User: How can a binder grip a site where glycine-rich strands offer few side chains to hold and the neighboring loop is full of flexible methionines? The target is a DUF306 domain-containing protein from Chryseobacterium, and the design is a helical minibinder of 73 residues.

Target: MKNLYYYLSALFLFVFLTACKTTPATEQKPTDITGKTWKLTELNGQPIRLKNPKNNPYFKLNTEGMRYEGHAGCNGFGGTFEIKPDMMRIKFNQGMSTMMACEDLETEQLFTKAVLAADNYSVNGNTLTLNKARMAPLAKFVLQP

Starting binder: SERERQRQRLLQQMRRFVRRHGQASEDDLEWFMSPFLSQHVDPEMARELMREFRRMVREEQRRQRRQGGGHPQ

In silico complex, binder last:
Amino acid sequence: MKNLYYYLSALFLFVFLTACKTTPATEQKPTDITGKTWKLTELNGQPIRLKNPKNNPYFKLNTEGMRYEGHAGCNGFGGTFEIKPDMMRIKFNQGMSTMMACEDLETEQLFTKAVLAADNYSVNGNTLTLNKARMAPLAKFVLQP
Amino acid sequence: SERERQRQRLLQQMRRFVRRHGQASEDDLEWFMSPFLSQHVDPEMARELMREFRRMVREEQRRQRRQGGGHPQ
């Protein structure tokens, strides 16, 4: 009787030791906004005005490594991001950028500020909106194919 | 030549980039710089500049170790 009890306990422990935690929390499936390129159309409720249309800011969200990348206008930029799609929350972490000047640097600075301030998002058709809390939208983007 | 002027501008930008982001890992620095150069120069120049970039990263890491491995305040 007591020896059978110890064998069952030992077998149960071996099963639990081999059934380690699976699925780290850092791996995420694709969402409606990842793997796509988003081109800026509005900042702080106003259509963007560019001196050079080539400087239109854009980014892409990559699920591999949870990295964002793109151009802020004058400069390339990129870093890591966090997303909770079930709550439509997003955070762009401070990252890296080049240090070039161009005629649309003011737009770049406003764009970078908006992206880093955002804490939630919404998607309506091909339009992405970045928000902070329940304030007016910080930025709007159109999906690029 | 215009190609040489472009090369020198990129080298200067790369030095500033490494100094600004010197606390980032070598992998993150290369992840950023490699596609950036590919968008701005031909593949031969991109490979050459990436070799220079890796040297800049190693020099910055040595500089930080001489400062006691800490980040200046």

Expert: Glycine leaves the backbone accessible, while methionine offers a pliable, nonpolar surface, so the problem is to fit both without stranding polar groups away from water. Every structure and binding outcome discussed here is computed, not measured.

User: What happens in the first round, with F32R in the binder?

Expert: F32, on helix 2, rests against target G76, F77, M96, S97 and T98. The mutant ranks lower than its parent, the best design so far, and is dropped. It has no reliable pose; a charged side chain probably suits this uncharged patch poorly.

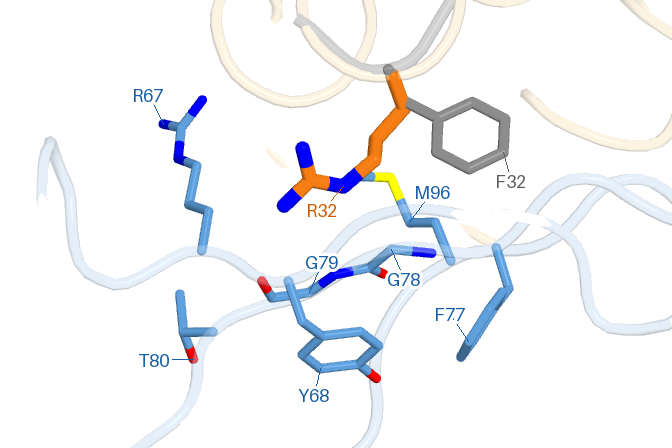
F32R laid onto the parent's pose, with the old side chain gray, the new one orange, and target residues including F77, G78 and M96 blue. Throughout, dashed lines are the polar contacts of just the one model drawn; the description keeps to bonds found in a majority of the models.

User: What about H21V?

Expert: H21, on helix 1, touches target M96 and hydrogen-bonds to the backbone of target S97. Valine is predicted to impair binding, so histidine stays. The mutant's placement is uncertain, but a valine side chain cannot hydrogen-bond, which may explain the loss.

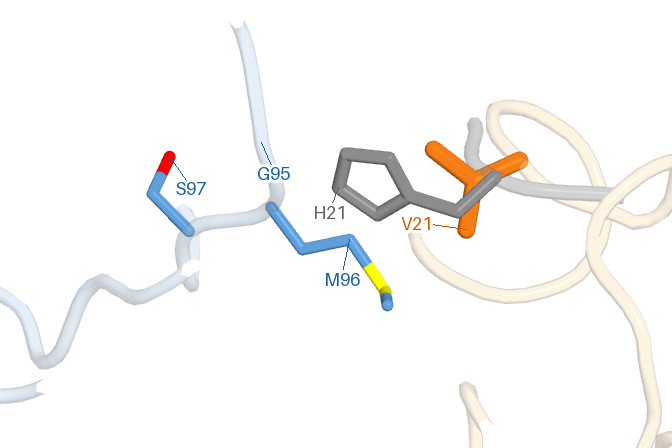
H21V beside target G95, M96 and S97.

User: How does Q13V/F36L fare?

Expert: Q13, on helix 1, contacts target M100, while F36, on helix 2, contacts target T98 and M100. The pair scores above the parent and is carried forward. V13 now sits against target T98 and M100, whereas L36 only grazes target G76 and T98. Valine plausibly matches the threonine methyl and the methionine better than a polar amide does, but this round cannot separate the mutations.

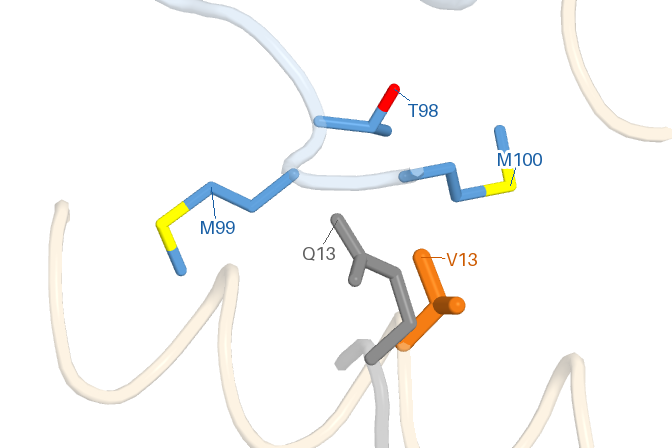
Q13V beside target T98, M99 and M100.

User: And H21N on that parent?

Expert: Histidine still meets target M96 and the S97 backbone. Asparagine ranks lower and is discarded. No dependable pose emerges, though the result suggests that hydrogen-bonding ability is insufficient without histidine's reach or ring.

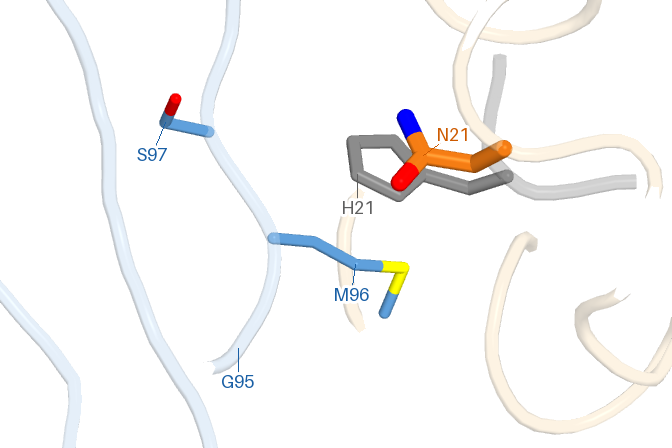
H21N near target G95, M96 and S97.

User: What does R16V do?

Expert: R16, on helix 1, lies against target M99. The mutant ranks about level with the parent, which is retained. Valine barely reaches that methionine, so close contact from this position seems to matter little.

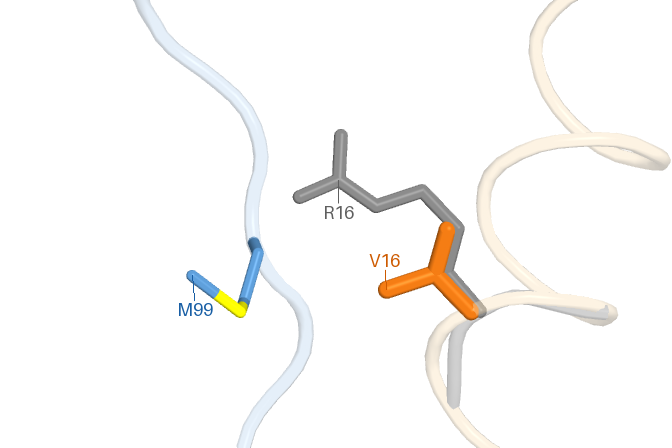
R16V next to target M99.

User: And G68Q?

Expert: Binder G68, on helix 3, has no lasting contact with the target. Predicted binding is essentially unchanged, and glycine stays. Glutamine finds no steady partner either, consistent with a position outside the interface.

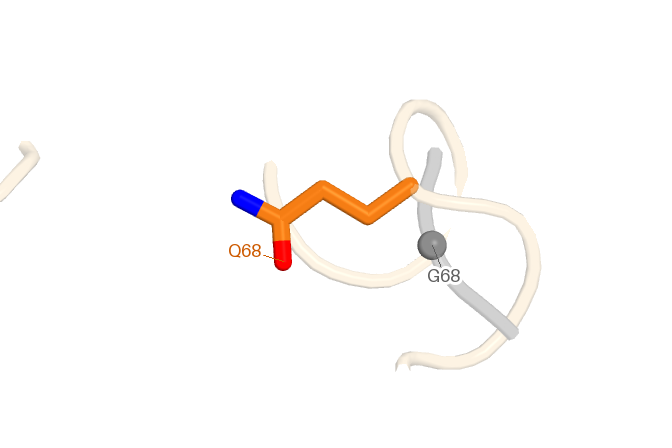
G68Q with the old binder laid onto the new pose and no target residue close enough to draw.

User: What comes of H21N/D27S?

Expert: H21 has its contacts with target M96 and S97, while D27, on helix 2, makes no steady target contact. This combination scores below the parent and is set aside. It cannot be placed with confidence. Since H21N alone also ranks lower, losing histidine may be explanation enough; the effect of D27S alone is unknown.

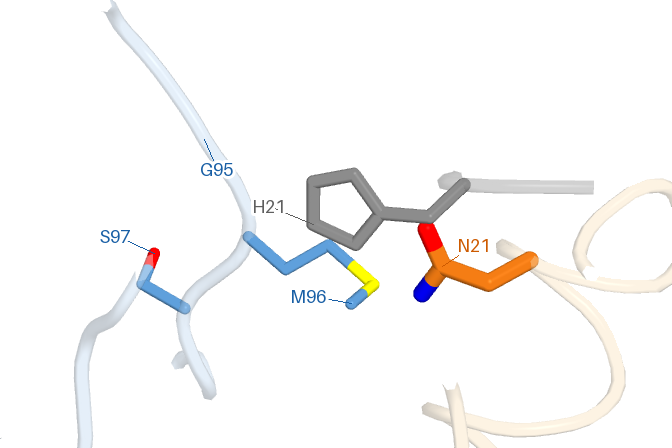
The H21N mutation of the pair, with target G95, M96 and S97.

User: How about F32L?

Expert: In this parent, F32 spans target G76, F77 and G78 on the strand and M96, S97 and T98 on the loop. Leucine is predicted to impair binding and is not kept. Without a trustworthy pose the reason is tentative, but a smaller, branched side chain may fail to cover what the flat ring covers.

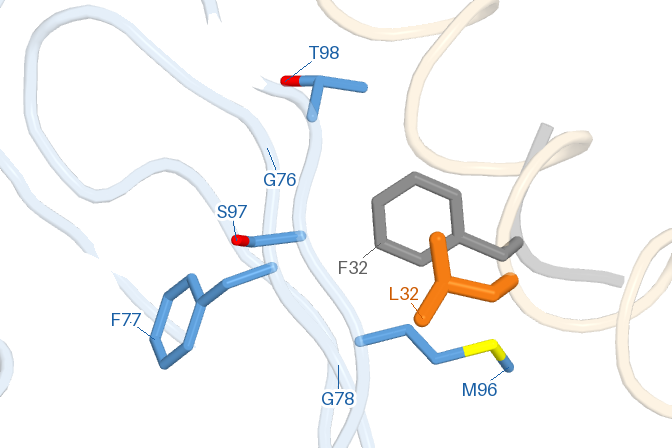
F32L among target G76, F77, G78, M96, S97 and T98.

User: What is the effect of S34R?

Expert: S34 is on helix 2 but does not consistently touch the target. The ranking hardly moves, so the parent stands. Arginine also makes no lasting contact, perhaps because it faces solvent.

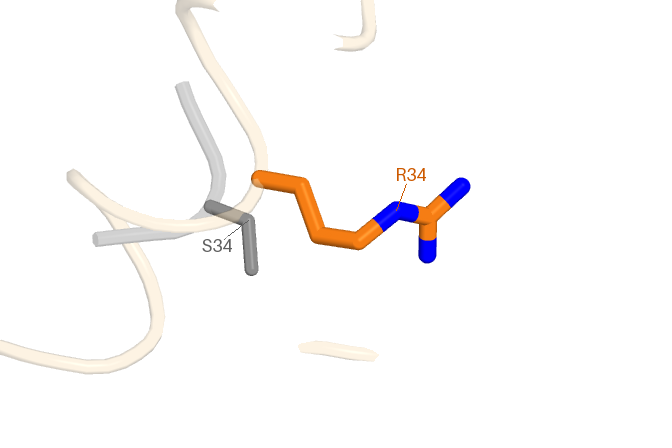
S34R, with no target residue near enough to show.

User: And F17Y?

Expert: F17, on helix 1, leans on target M96 and S97. Tyrosine ranks far lower, so phenylalanine remains. The bound arrangement is unresolved, but the only addition is a hydroxyl, which may crowd the loop or be buried without a partner.

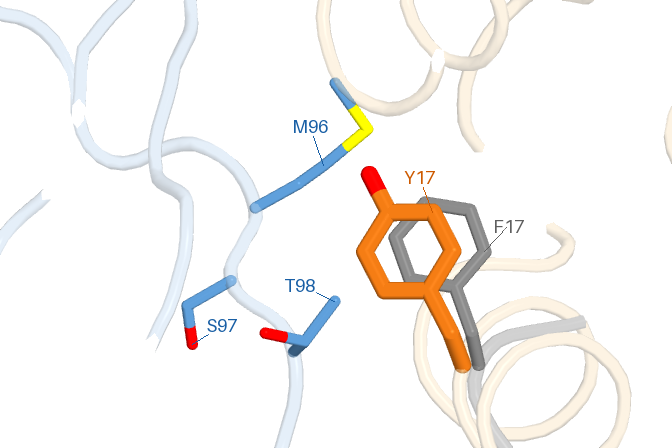
F17Y beside target M96, S97 and T98.

User: What happens with H21Y?

Expert: Histidine supplies the contact with target M96 and the hydrogen bond to the S97 backbone. Tyrosine is predicted to improve binding and joins the parent. It preserves both interactions, while binder F32 loses its contact with target G78. The contacts alone do not explain the gain; the larger ring may fit the methionine better while still presenting a hydrogen-bonding group.

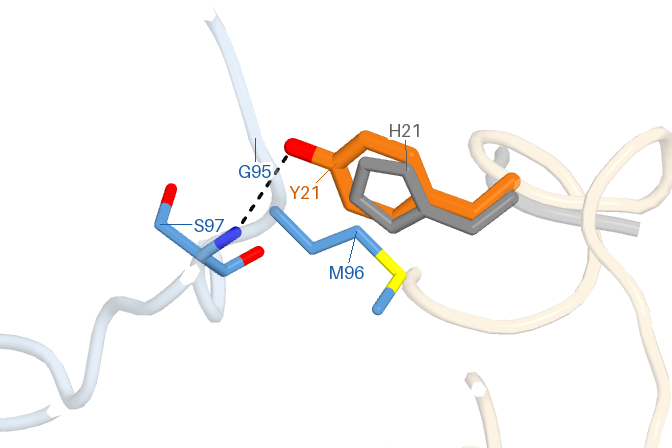
H21Y with target G95, M96 and S97.

User: How does L36Y compare?

Expert: L36 now rests on target T98. The mutant ranks higher and becomes the parent. Y36 covers target G76 as well as T98, and binder F32 regains target G78. A flat ring probably lies well over backbone that glycine leaves exposed.

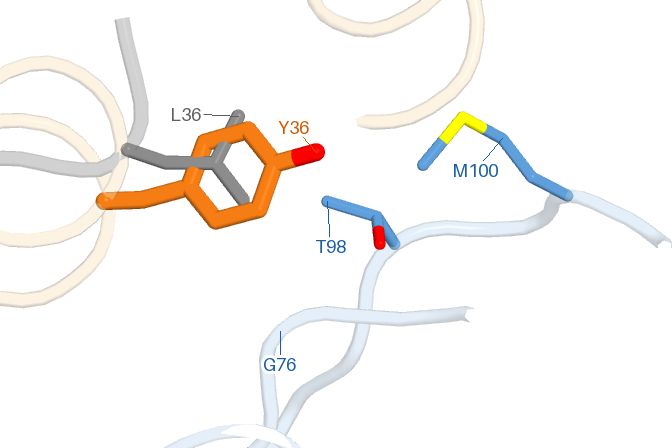
L36Y near target G76, T98 and M100.

User: What about Y21T?

Expert: Y21 touches target M96 and bonds to the S97 backbone. Threonine scores far below the parent, so tyrosine stays. Both interactions vanish and T21 merely brushes target M99, although binder W31 picks up target G79. Threonine is presumably too short to do the ring's job.

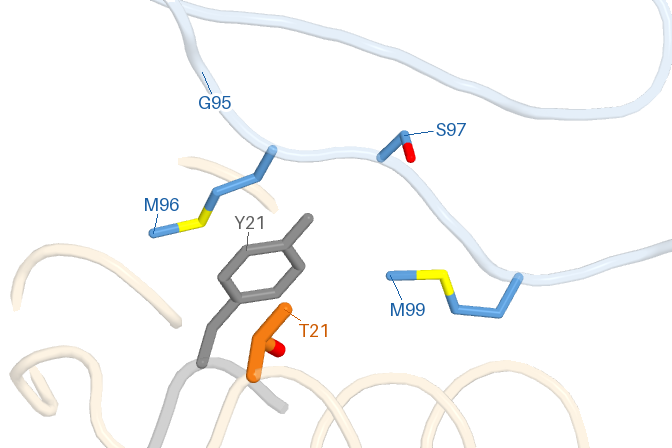
Y21T with target G95, M96, S97 and M99.

User: And V13Q?

Expert: V13 nestles against target T98 and M100. Restoring glutamine is predicted to impair binding greatly, and valine is retained. Q13 only skims target T98, M99 and M100. This round isolates position 13, suggesting that a compact nonpolar side chain fits better, at least in this parent.

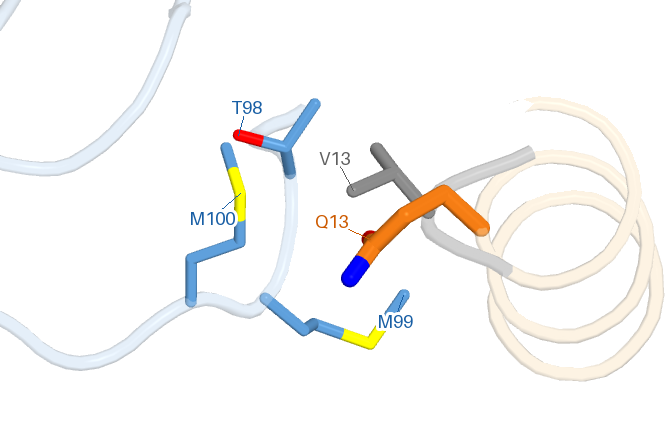
V13Q beside target T98, M99 and M100.

User: What does F32L do in the current parent?

Expert: F32 bridges target G76, F77 and G78 and the loop's M96, S97 and T98. Here leucine ranks far lower and is again dropped. It keeps only target F77 and M96, supporting the inference that this position needs the breadth of a ring as well as hydrophobicity.

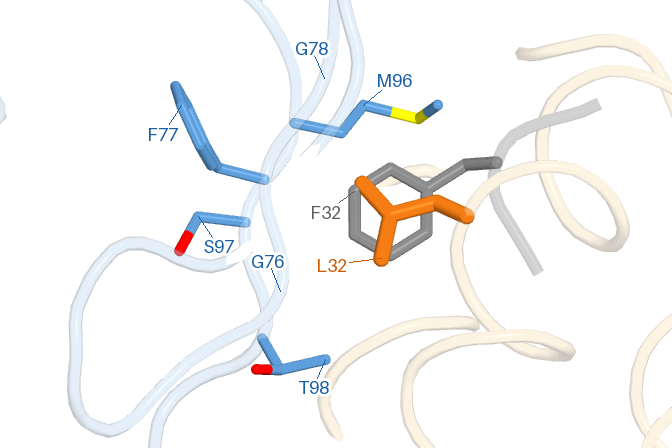
F32L with target G76 through G78 and M96 through T98.

User: How about P35W?

Expert: P35, on helix 2, contacts target E69. Tryptophan scores above the parent and is adopted. W35 keeps target E69 and extends across G70 and G76. Its broad indole likely suits the exposed glycine backbone, though removing proline may also help the helix.

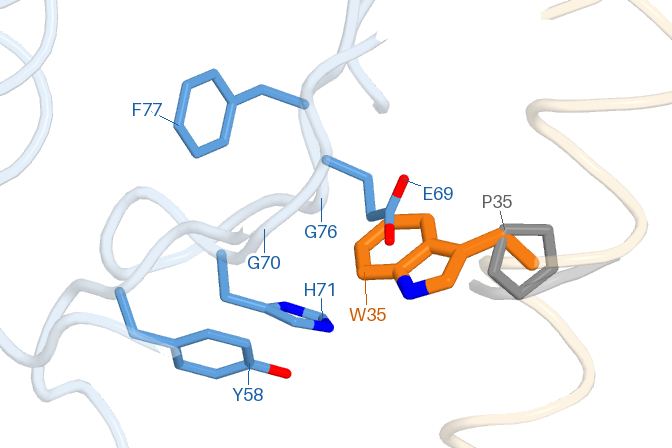
P35W among target residues including E69, G70 and G76.

User: Which design is best overall?

Expert: The one carrying Q13V/H21Y/P35W/F36Y, which ranks far higher than the start and has a confidently predicted interface.

Final binder: SERERQRQRLLQVMRRFVRRYGQASEDDLEWFMSWYLSQHVDPEMARELMREFRRMVREEQRRQRRQGGGHPQ

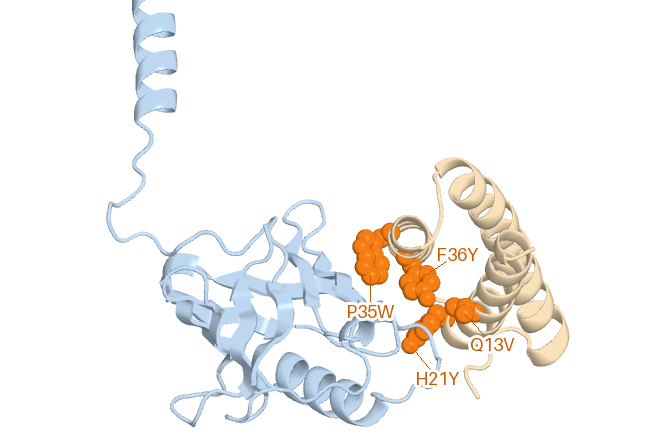
The whole final complex, with the target pale blue, the binder pale orange, and side chains that differ from the start as orange spheres.

User: So what does this target want from a binder?

Expert: The predictions favor aromatic rings on binder helix 2, laid over the target's glycine-rich strands. Binder F32 bridges strand and loop, W35 covers target E69, G70 and G76, and binder Y36 links target G76 and T98. Binder W31 contacts target R67, Y68, E69 and G78, and binder D28 forms a salt bridge with target R67, though neither is tested by mutation.

Along the target's methionine loop, they favor compact, nonpolar valine at binder position 13, phenylalanine at 17, and at 21 a ring able to hydrogen-bond to the target S97 backbone, with tyrosine ahead of histidine. Binder R20, also untested, rests on target M99.

The predictions argue against arginine or leucine at binder position 32, short side chains at 21, an added hydroxyl at 17 and glutamine at 13, while the mutations tried at 16, 34 and 68 make little difference.